# Fitting an antibody to a charged helical face of chorismate mutase

How does a binder grip a surface where opposite charges sit side by side? This site on chorismate mutase from Fusobacterium sp., mostly helix with a short loop, mixes arginines and lysines with acidic residues and a few hydrophobic ones. Burying such groups costs them their water, and an acid that suits one residue may repel its neighbour.

Target sequence: MKEELNLEEIRKDIDRIDREMAKLFEERMNVIMKVAEYKKINNMPVKDRAREERVLEKANHIIENKKYVSGFQKILRDIMDFSCELQDEELKK

Starting antibody Fv: VH: EVQLVESGGGLIQPGGSLRLSCVVSGFTLSTYSISWIRQAPGKGLEWVSVIELSGSGQYADSVKGRFTISRDSSQNTLYLQMNSLRAEDTAVYYCARLAPEDGAWGQGTLVTVSS VL: DIQMTQSPSPLSASVGDRVTITCQASQDIDDDLNWYQQKPGKAPKLLIHDASTLQAGVPSRFSGSGSGTDFTFTISSLQPEDIATYYCQQSLSFPLTFGGGTKVEIK

Predicted complex (target, then binder):
Amino acid sequence: MKEELNLEEIRKDIDRIDREMAKLFEERMNVIMKVAEYKKINNMPVKDRAREERVLEKANHIIENKKYVSGFQKILRDIMDFSCELQDEELKK
Amino acid sequence: EVQLVESGGGLIQPGGSLRLSCVVSGFTLSTYSISWIRQAPGKGLEWVSVIELSGSGQYADSVKGRFTISRDSSQNTLYLQMNSLRAEDTAVYYCARLAPEDGAWGQGTLVTVSS
Amino acid sequence: DIQMTQSPSPLSASVGDRVTITCQASQDIDDDLNWYQQKPGKAPKLLIHDASTLQAGVPSRFSGSGSGTDFTFTISSLQPEDIATYYCQQSLSFPLTFGGGTKVEIK
């Protein structure tokens, strides 16, 4: 590949992407709090381990470059673990 | 083409041990959870175990403490170590990728536990 | 553990009949329910996931509905190749559990 690289332009792209990722993360957490409310009303457990595995497996369809799939799955697992912590705190109220 | 091929079934006495293998092809083993499901002759389907993406195993109560699921991604192979076998463990054992749009099952391997 | 109660079992019907199989979960599983078809000597085949979503390549005469605890699987017009045993399976939590199965036969 003979494309000229500009680190400052690359960093600007990363910064933009990071801001969008932060926005999507917040949106996801807001939606997860609705799931917590549903579970509280219906007396459901917070952890849905089998459903979590299915969510992670969807990365095999979403991510085109397959070398990124396992990395995305690791990150999403951490997001889901954090989501469970938030849900647990809500259900204890 | 996605394929899962089970092997290692056979006749074993109660109390014995057996290791099943599931060789996969056509997909990356470590990015899917894979389950063992069994079916006793003339009976319904029973989920036995899954290996999660993390490498942790989950087990049905009927096999917990006796069976261990594991994988070797370098050989594209999933294993089920079955110890302290009982007559009620007699079944065809399937390895299966249960992901909804990506479901795939092996043809099964028969395990018979009998004196 | 989530128990899945499936009915009827067995079921006899004529070619062209509408066939209905029901599945009841012991607790709310949202729409995390799958339907499998198993023909003699073969591994199960997933037909429907998330209660109502048809797998690619599955004929449109197959359908599913329901959420919560009560689910229905329908074959709108039974064909000879639909002779099989059908299983529901919840995918909400481990241990994953299957219904007892419904063997569909042509009378």
């Amino acid at each position: 590949m003979k494309e000229e690289l500009n680190l400052e332009e690359i960093r600007k792209d990363i910064d933009r992407i990071d801001r969008e990722m932060a926005k999507l993360f917040e949106e996801r957490m807001n939606v997860i709090m609705k799931v917590a409310e549903y579970k509280k009303i219906n007396n459901m457990p917070v952890k849905d381990r089998a459903r979590e595995e299915r969510v992670l497996e969807k990365a095999n369809h979403i991510i085109e470059n397959k070398k990124y799939v396992s990395g995305f799955q690791k990150i999403l697992r951490d997001i889901m673990d954090f989501s469970c912590e938030l849900q647990d705190e809500e259900l204890k109220k | 083409e996605v394929q899962l091929v089970e092997s290692g079934g056979g006749l074993i006495q109660p109390g014995g041990s057996l290791r099943l293998s599931c060789v996969v092809s056509g997909f990356t083993l470590s990015t899917y959870s894979i389950s063992w499901i069994r079916q006793a002759p003339g009976k319904g389907l029973e989920w036995v175990s899954v290996i999660e993406l993390s490498g942790s195993g989950q087990y049905a109560d009927s096999v917990k403490g006796r069976f261990t699921i594991s994988r070797d991604s370098s050989q594209n192979t999933l294993y089920l170590q079955m110890n302290s076998l009982r007559a009620e463990d007699t079944a065809v054992y399937y390895c299966a990728r249960l992901a909804p749009e990506d479901g795939a099952w092996g043809q099964g391997t028969l395990v018979t536990v009998s004196s | 553990d989530i128990q899945m109660t499936q009915s009827p079992s067995p079921l006899s019907a004529s070619v062209g009949d509408r066939v209905t199989i029901t599945c009841q979960a012991s607790q709310d599983i949202d729409d995390d329910l799958n339907w499998y078809q198993q023909k003699p000597g073969k591994a199960p085949k997933l037909l429907i996931h998330d209660a109502s979503t048809l797998q690619a390549g599955v004929p449109s005469r197959f359908s599913g509905s329901g959420s919560g605890t009560d689910f229905t699987f329908t074959i709108s017009s039974l064909q000879p190749e639909d002779i099989a045993t059908y299983y529901c399976q919840q995918s909400l939590s481990f241990p994953l559990t299957f219904g007892g199965g419904t063997k569909v036969e042509i009378k």

Numbering runs sequentially along each chain, rather than by an antibody scheme. All structures and binding effects here are computed predictions, and none is an experimental finding. Each trial mutates the parent sequence, meaning the best design so far.

## Trial 1. What do heavy-chain p.Thr31Ile and p.Ala99Pro do?

Thr31 hydrogen-bonds to target Asn60 and Gln73 and packs against Val69 and Ser70. Ala99 only grazes target Glu57.

Result: Predicted affinity falls sharply, and the parent sequence stays. No reliable pose emerges. Isoleucine lacks threonine's hydroxyl and proline constrains the backbone, so either could be responsible.

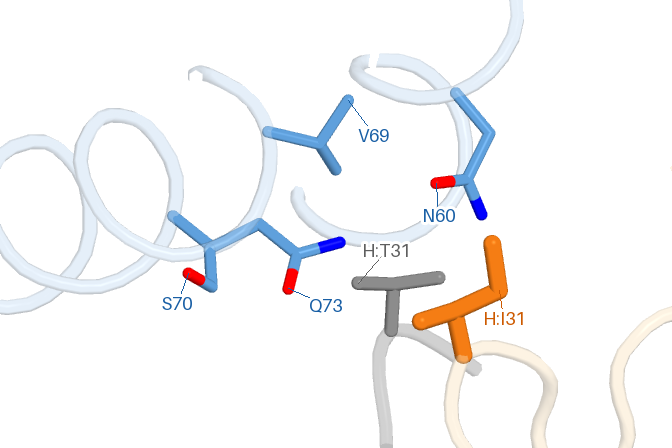
Heavy-chain p.Thr31Ile beside target Asn60, Val69, Ser70 and Gln73, with the old side chain gray, the new one orange and target residues blue. Only one of the repeated predictions is pictured each time, with dashes for its possible hydrogen bonds; the text goes by what most predictions agree on, which may be fewer bonds.

## Trial 2. How do heavy-chain p.Glu52Leu and light-chain p.Leu92Ile fare?

Glu52 forms a salt bridge with target Arg49 but lies against the like-charged Glu53. Leu92 rests on target Asp48.

Result: Predicted affinity holds level, and neither mutation is kept. Leu52 packs against target Arg49 and Glu53, while Ile92 makes only glancing contacts. Losing an attraction and a repulsion together may roughly cancel.

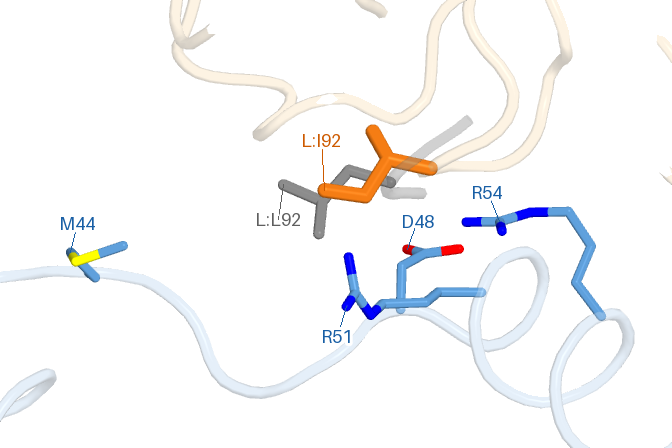
Light-chain p.Leu92Ile near target Met44, Asp48, Arg51 and Arg54.

## Trial 3. What follows from heavy-chain p.Ser33Phe with light-chain p.Asp30Gly?

Ser33 hydrogen-bonds to target Glu57 through both backbone and side chain. Asp30 makes a salt bridge with target Arg51.

Result: The pair lowers predicted affinity and is dropped. The model cannot place the antibody with confidence. Each mutation removes the partner of a charged target residue, a plausible cost in both cases.

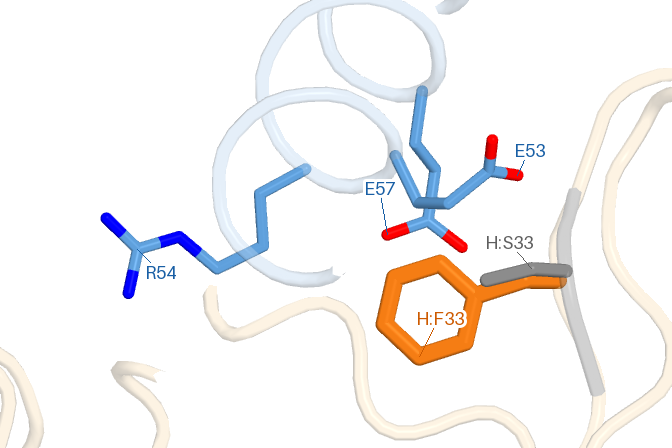
Heavy-chain p.Ser33Phe with target Glu53, Arg54 and Glu57.

## Trial 4. What happens with light-chain p.Leu92Phe and p.Phe94Leu?

These CDR-L3 residues trade side chains. Leu92 contacts target Asp48, and Phe94 lies across target Arg49, Ala50 and Glu53.

Result: A large fall in predicted affinity leaves the parent sequence in place, with no dependable pose to inspect. Although composition is unchanged, a ring may crowd position 92 or be missed at 94.

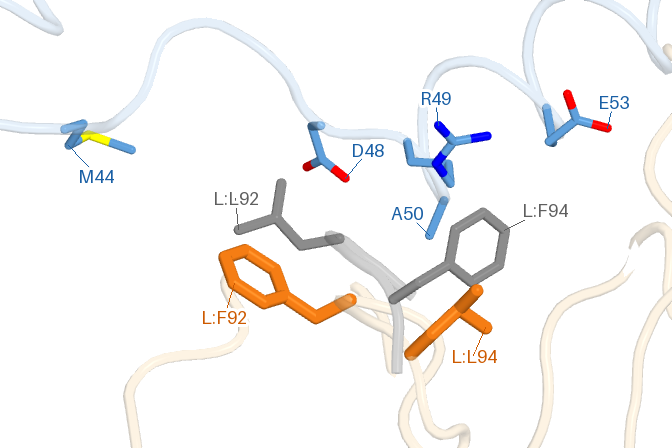
Light-chain p.Leu92Phe and p.Phe94Leu by target Met44, Asp48, Arg49, Ala50 and Glu53.

## Trial 5. What do heavy-chain p.Leu53Ile and light-chain p.Phe94Tyr change?

Leu53 packs against target Leu56 and Gln73, and its backbone bonds to Glu53. Phe94 covers target Arg49, Ala50 and Glu53.

Result: Predicted affinity rises, and both mutations enter the parent sequence. Ile53 keeps leucine's contacts and adds target Glu57. Tyr94 stays on target Arg49 and Ala50 but leaves Glu53, and light-chain Leu92 gains target Arg51. A closer fit is plausible, though neither mutation can claim the gain alone.

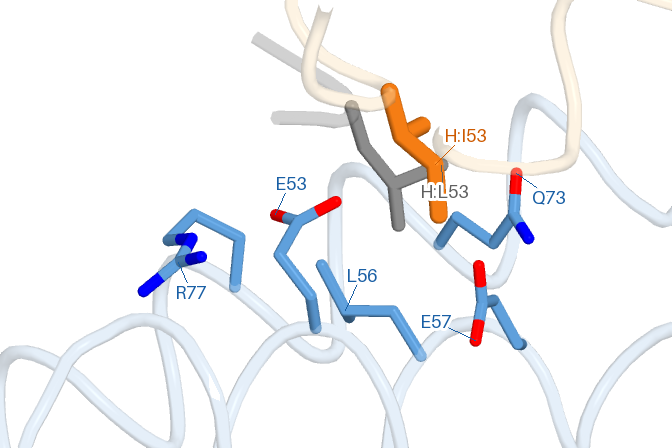
Heavy-chain p.Leu53Ile among target Glu53, Leu56, Glu57, Gln73 and Arg77.

## Trial 6. What comes of heavy-chain p.Thr31Ala and p.Glu52Asp?

Both side chains get shorter. Thr31 touches target Asn60, Val69, Ser70 and Gln73, while Glu52 pairs with target Arg49 beside Glu53.

Result: Predicted affinity falls, so neither is retained. Ala31 keeps its backbone bonds but loses the packing and the side-chain bond to target Asn60. Asp52 preserves glutamate's contacts, which suggests, without proving, that the cost lies at position 31.

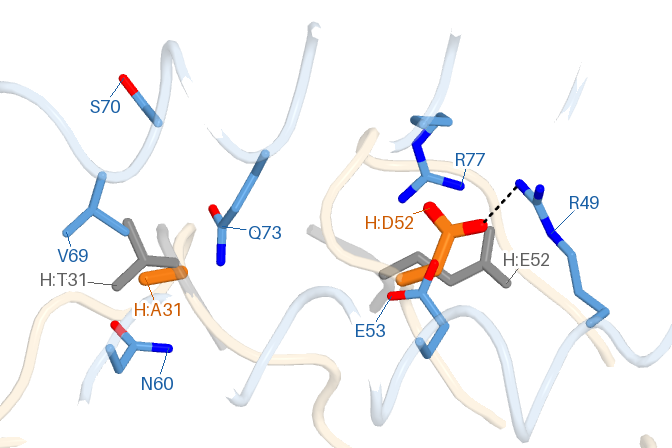
Heavy-chain p.Thr31Ala and p.Glu52Asp with target Arg49, Glu53, Asn60, Val69, Ser70 and Gln73.

## Trial 7. How do light-chain p.Asp30Lys and p.Tyr94Gln affect binding?

Asp30 pairs with target Arg51, and the Tyr94 ring sits on target Arg49 and Ala50.

Result: Down goes predicted affinity, by a wide margin, and the variant is set aside without a credible pose. Lysine would bring positive charge toward an arginine, and glutamine gives up the aromatic face. Both may contribute.

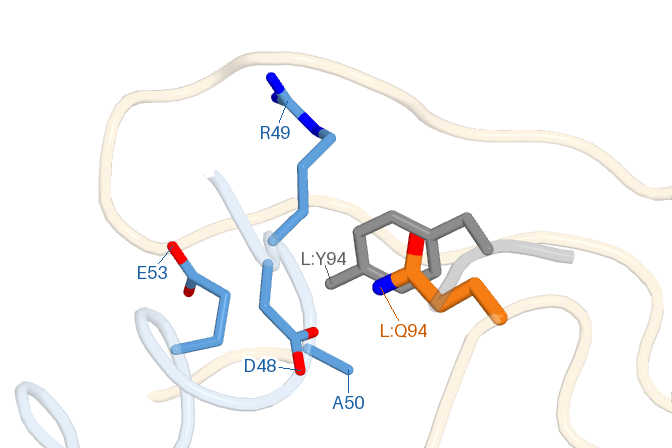
Light-chain p.Tyr94Gln near target Asp48, Arg49, Ala50 and Glu53.

## Trial 8. What is the effect of heavy-chain p.Ile53Tyr and light-chain p.Leu96Tyr?

Ile53 nestles against target Leu56, Glu57 and Gln73. Leu96 just brushes target Ala50.

Result: Predicted affinity drops steeply, and the parent sequence stands. The binding pose is uncertain, but one or both rings may be too bulky for space that aliphatic side chains occupied.

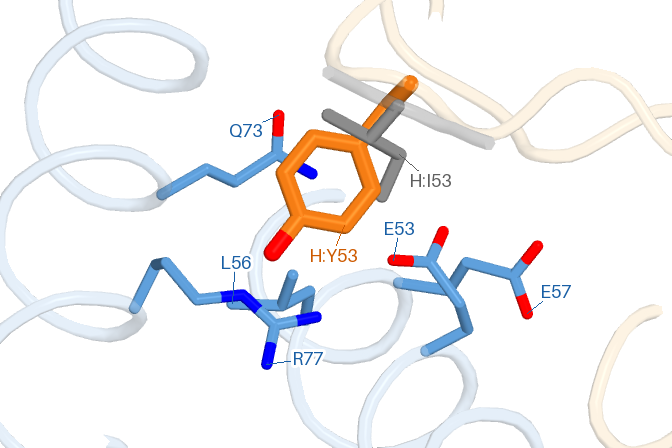
Heavy-chain p.Ile53Tyr, laid onto the parent sequence's pose, with target Glu53, Leu56, Glu57, Gln73 and Arg77.

## Trial 9. Where do heavy-chain p.Ile53Val and light-chain p.Asp30Glu lead?

One loses a carbon and the other gains one. Ile53 packs against target Leu56, Glu57 and Gln73, and Asp30 pairs with target Arg51.

Result: Predicted affinity is about the same, and neither is adopted. Val53 loses only target Glu57. Glu30 keeps the salt bridge and reaches target Met44, but approaches the like-charged Asp48. Preserving the chemistry at each position seems to make small changes in length tolerable.

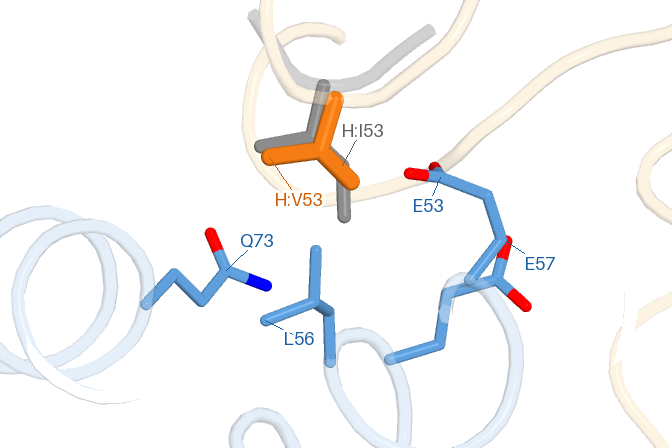
Heavy-chain p.Ile53Val beside target Glu53, Leu56, Glu57 and Gln73.

## Trial 10. What do heavy-chain p.Ser54Trp and p.Ala99Lys bring?

Ser54 has no lasting contact with the target. Ala99, in CDR-H3, now packs against target Glu57.

Result: The variant is discarded after a large fall in predicted affinity, and its pose is unresolved. Lysine could in principle pair with target Glu57, but Arg54 and Lys58 are nearby on the target. Repulsion, or the bulk of either new side chain, may be the obstacle.

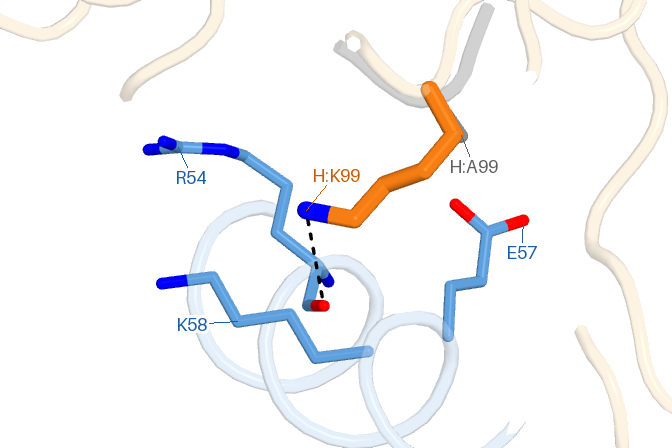
Heavy-chain p.Ala99Lys with target Arg54, Glu57 and Lys58.

## Trial 11. What about heavy-chain p.Ala99Ser with light-chain p.Ser52Thr?

Ala99 leans on target Glu57, whereas light-chain Ser52 makes no steady contact.

Result: Little changes in predicted affinity, and the parent sequence remains. Ser99 only skims target Glu57, and Thr52 still has no stable partner. Position 99 appears to accept another small residue, though the hydroxyl finds no bond to the target.

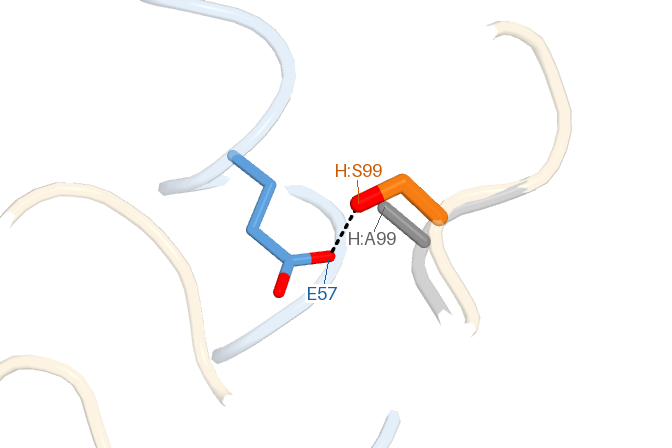
Heavy-chain p.Ala99Ser next to target Glu57.

## Trial 12. How do heavy-chain p.Thr31Arg and light-chain p.Ser93Asp play out?

Thr31 bonds to target Asn60 and Gln73 and lies against Val69 and Ser70. Ser93 packs against target Asp48.

Result: This pair raises predicted affinity and is carried forward. Arg31 keeps the backbone bonds, packs against target Asn60, Lys66 and Val69, and bonds to the Lys66 backbone. Asp93 contacts target Lys47 and Asp48 and bonds to the Arg49 backbone, while light-chain Leu92 gains a backbone bond with target Ala50. Bonds to the target's main chain may explain how each charge can help near a like-charged residue.

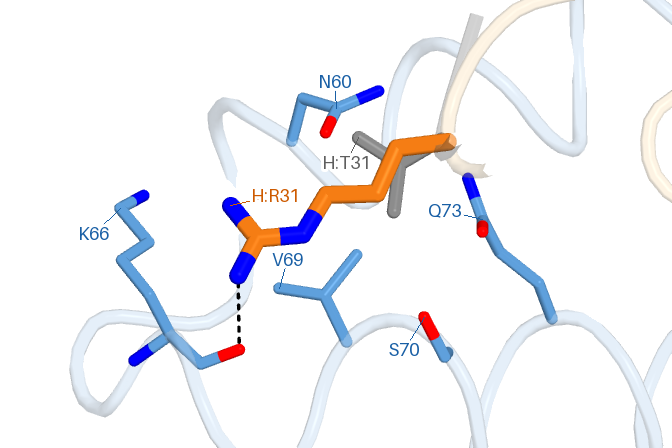
Heavy-chain p.Thr31Arg with target Asn60, Lys66, Val69, Ser70 and Gln73.

## Trial 13. What results from heavy-chain p.Arg31Thr and light-chain p.Tyr94Trp?

Arg31, which reaches target Lys66, returns to threonine. Tyr94, on target Arg49 and Ala50, takes a larger ring.

Result: Predicted affinity barely moves, so Arg31 and Tyr94 stay. Thr31 recovers its earlier contacts, and Trp94 extends to target Glu53. Heavy-chain Ile53 slips off target Glu57, and light-chain Asp93 off target Asp48. The mutations may each be neutral, or they may offset one another.

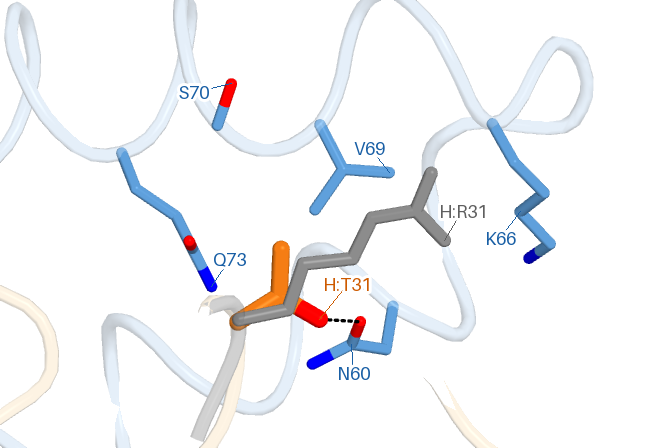
Heavy-chain p.Arg31Thr near target Asn60, Lys66, Val69, Ser70 and Gln73.

## Trial 14. What do heavy-chain p.Ile53Leu and light-chain p.Tyr94Phe do together?

Both restore starting residues. Ile53 touches target Leu56, Glu57 and Gln73, and Tyr94 touches target Arg49 and Ala50.

Result: Predicted affinity falls, and the reversions are rejected. Leu53 loses target Glu57, while Phe94 regains target Glu53. This mirrors trial 5 but still does not separate the two positions. The contacts alone do not explain it, since Val53 also lacks the Glu57 contact.

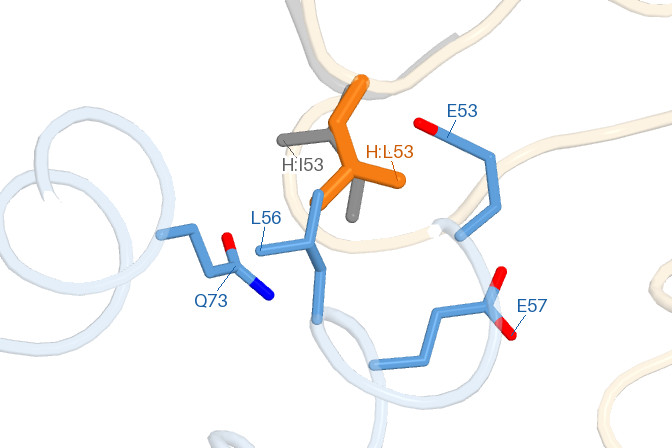
Heavy-chain p.Ile53Leu with target Glu53, Leu56, Glu57 and Gln73.

## Trial 15. How does the design respond to heavy-chain p.Glu52Pro and light-chain p.Leu92Lys?

Glu52 pairs with target Arg49 and packs against it and Glu53. Leu92 packs against target Asp48 and Arg51, with backbone bonds to Ala50 and Arg51.

Result: Predicted affinity falls a long way, and neither is kept. Pro52 touches only target Glu53. Lys92 gains a salt bridge to target Asp48 but loses leucine's packing and backbone bonds. Light-chain Ser91 also loses a hydrogen bond to target Arg54, though heavy-chain Ser54 gains one to target Arg77. The new bonds apparently cannot repay the wider disruption.

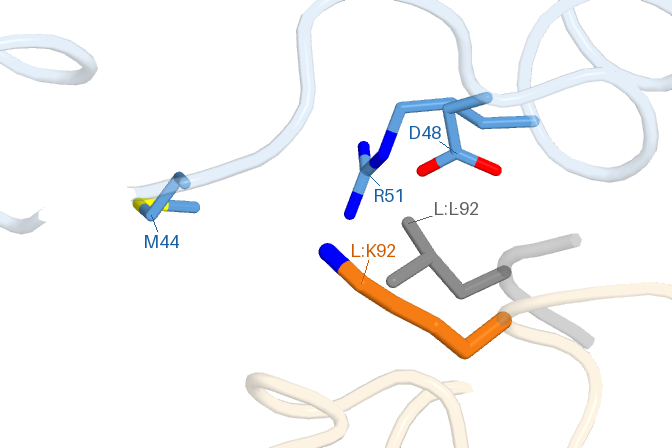
Light-chain p.Leu92Lys beside target Met44, Asp48 and Arg51.

## Trial 16. What happens with heavy-chain p.Gln58Tyr and light-chain p.Tyr94Trp?

Gln58 scarcely reaches target Arg49. Tyr94 packs against that same arginine and target Ala50.

Result: Predicted affinity rises, and both join the parent sequence. Tyr58 hydrogen-bonds to target Arg49 and packs against it, while Trp94 covers target Arg49, Ala50 and Glu53. Heavy-chain Ser33 gains target Glu53 as Ile53 loses target Glu57. Aromatic rings suit arginine's flat, charged end and long stalk, which may explain the gain, but neither mutation is tested alone.

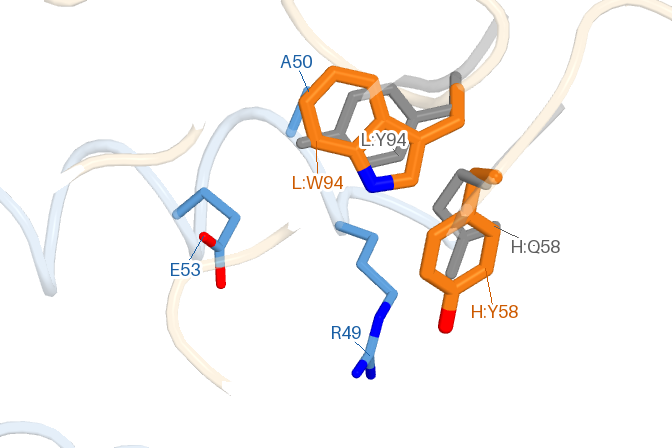
Light-chain p.Tyr94Trp and heavy-chain p.Gln58Tyr with target Arg49, Ala50 and Glu53.

## Trial 17. What follows from heavy-chain p.Ile53Asn and p.Ala99Arg?

Ile53 packs against target Leu56 and Gln73, and Ala99 against target Glu57.

Result: Predicted affinity falls heavily, leaving the parent sequence unchanged. No trustworthy pose is found. Asparagine would set a polar amide against target Leu56, and arginine may be too large for position 99.

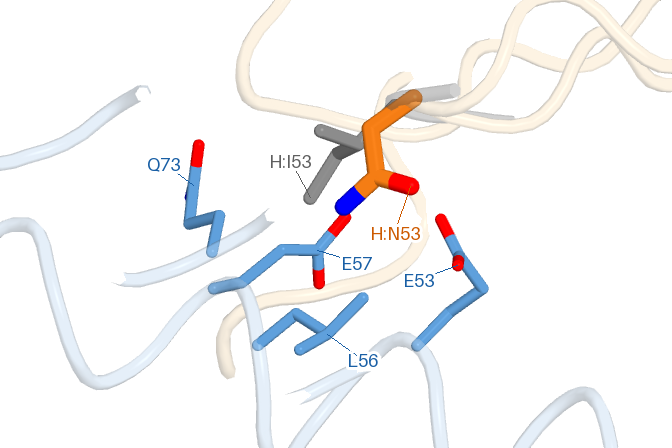
Heavy-chain p.Ile53Asn, laid onto the parent sequence's pose, with target Glu53, Leu56, Glu57 and Gln73.

## Which design comes out best?

The design from trial 16 has far higher predicted affinity than the start, with a moderately confident interface. It carries heavy-chain p.Thr31Arg, p.Leu53Ile and p.Gln58Tyr, and light-chain p.Ser93Asp and p.Phe94Trp. In its model, heavy-chain Arg31 no longer contacts target Lys66, so that bond is doubtful.

Final sequence: VH: EVQLVESGGGLIQPGGSLRLSCVVSGFTLSRYSISWIRQAPGKGLEWVSVIEISGSGYYADSVKGRFTISRDSSQNTLYLQMNSLRAEDTAVYYCARLAPEDGAWGQGTLVTVSS VL: DIQMTQSPSPLSASVGDRVTITCQASQDIDDDLNWYQQKPGKAPKLLIHDASTLQAGVPSRFSGSGSGTDFTFTISSLQPEDIATYYCQQSLDWPLTFGGGTKVEIK

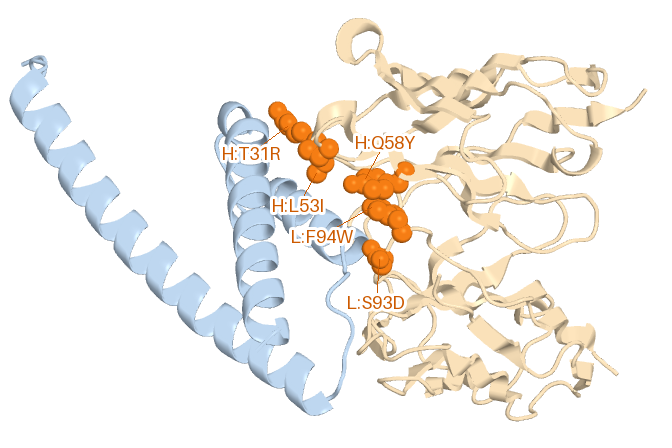
The whole final complex, with the target pale blue, the binder pale orange and side chains that differ from the start as orange spheres.

## What does this target want from a binder?

The predictions favor aromatic rings around target Arg49, supplied by heavy-chain Tyr58 and light-chain Trp94. They also favor acids at light-chain 30 and 32, facing target Arg51 and Arg54. Between these patches, light-chain Ser91 bonds to target Arg54, and Leu92 and Asp93 grip the target's backbone. Heavy-chain Glu52 pairs with target Arg49, although leucine there appears tolerable.

Further along the target, the models prefer a compact branched hydrophobe at heavy-chain 53 against target Leu56, and small residues at heavy-chain 33 and 99 beside target Glu57. Heavy-chain 31 does best with arginine or threonine, which offer both packing and polar groups, while heavy-chain Asp102 bonds to target His61.

Because mutations come in pairs, the warnings are inferences. The predictions argue against losing the ring at light-chain 94 or the acid at light-chain 30, and against lysine or phenylalanine at light-chain 92. In the heavy chain, they disfavor tyrosine or asparagine at 53, proline at 52 or 99, and long basic side chains at 99.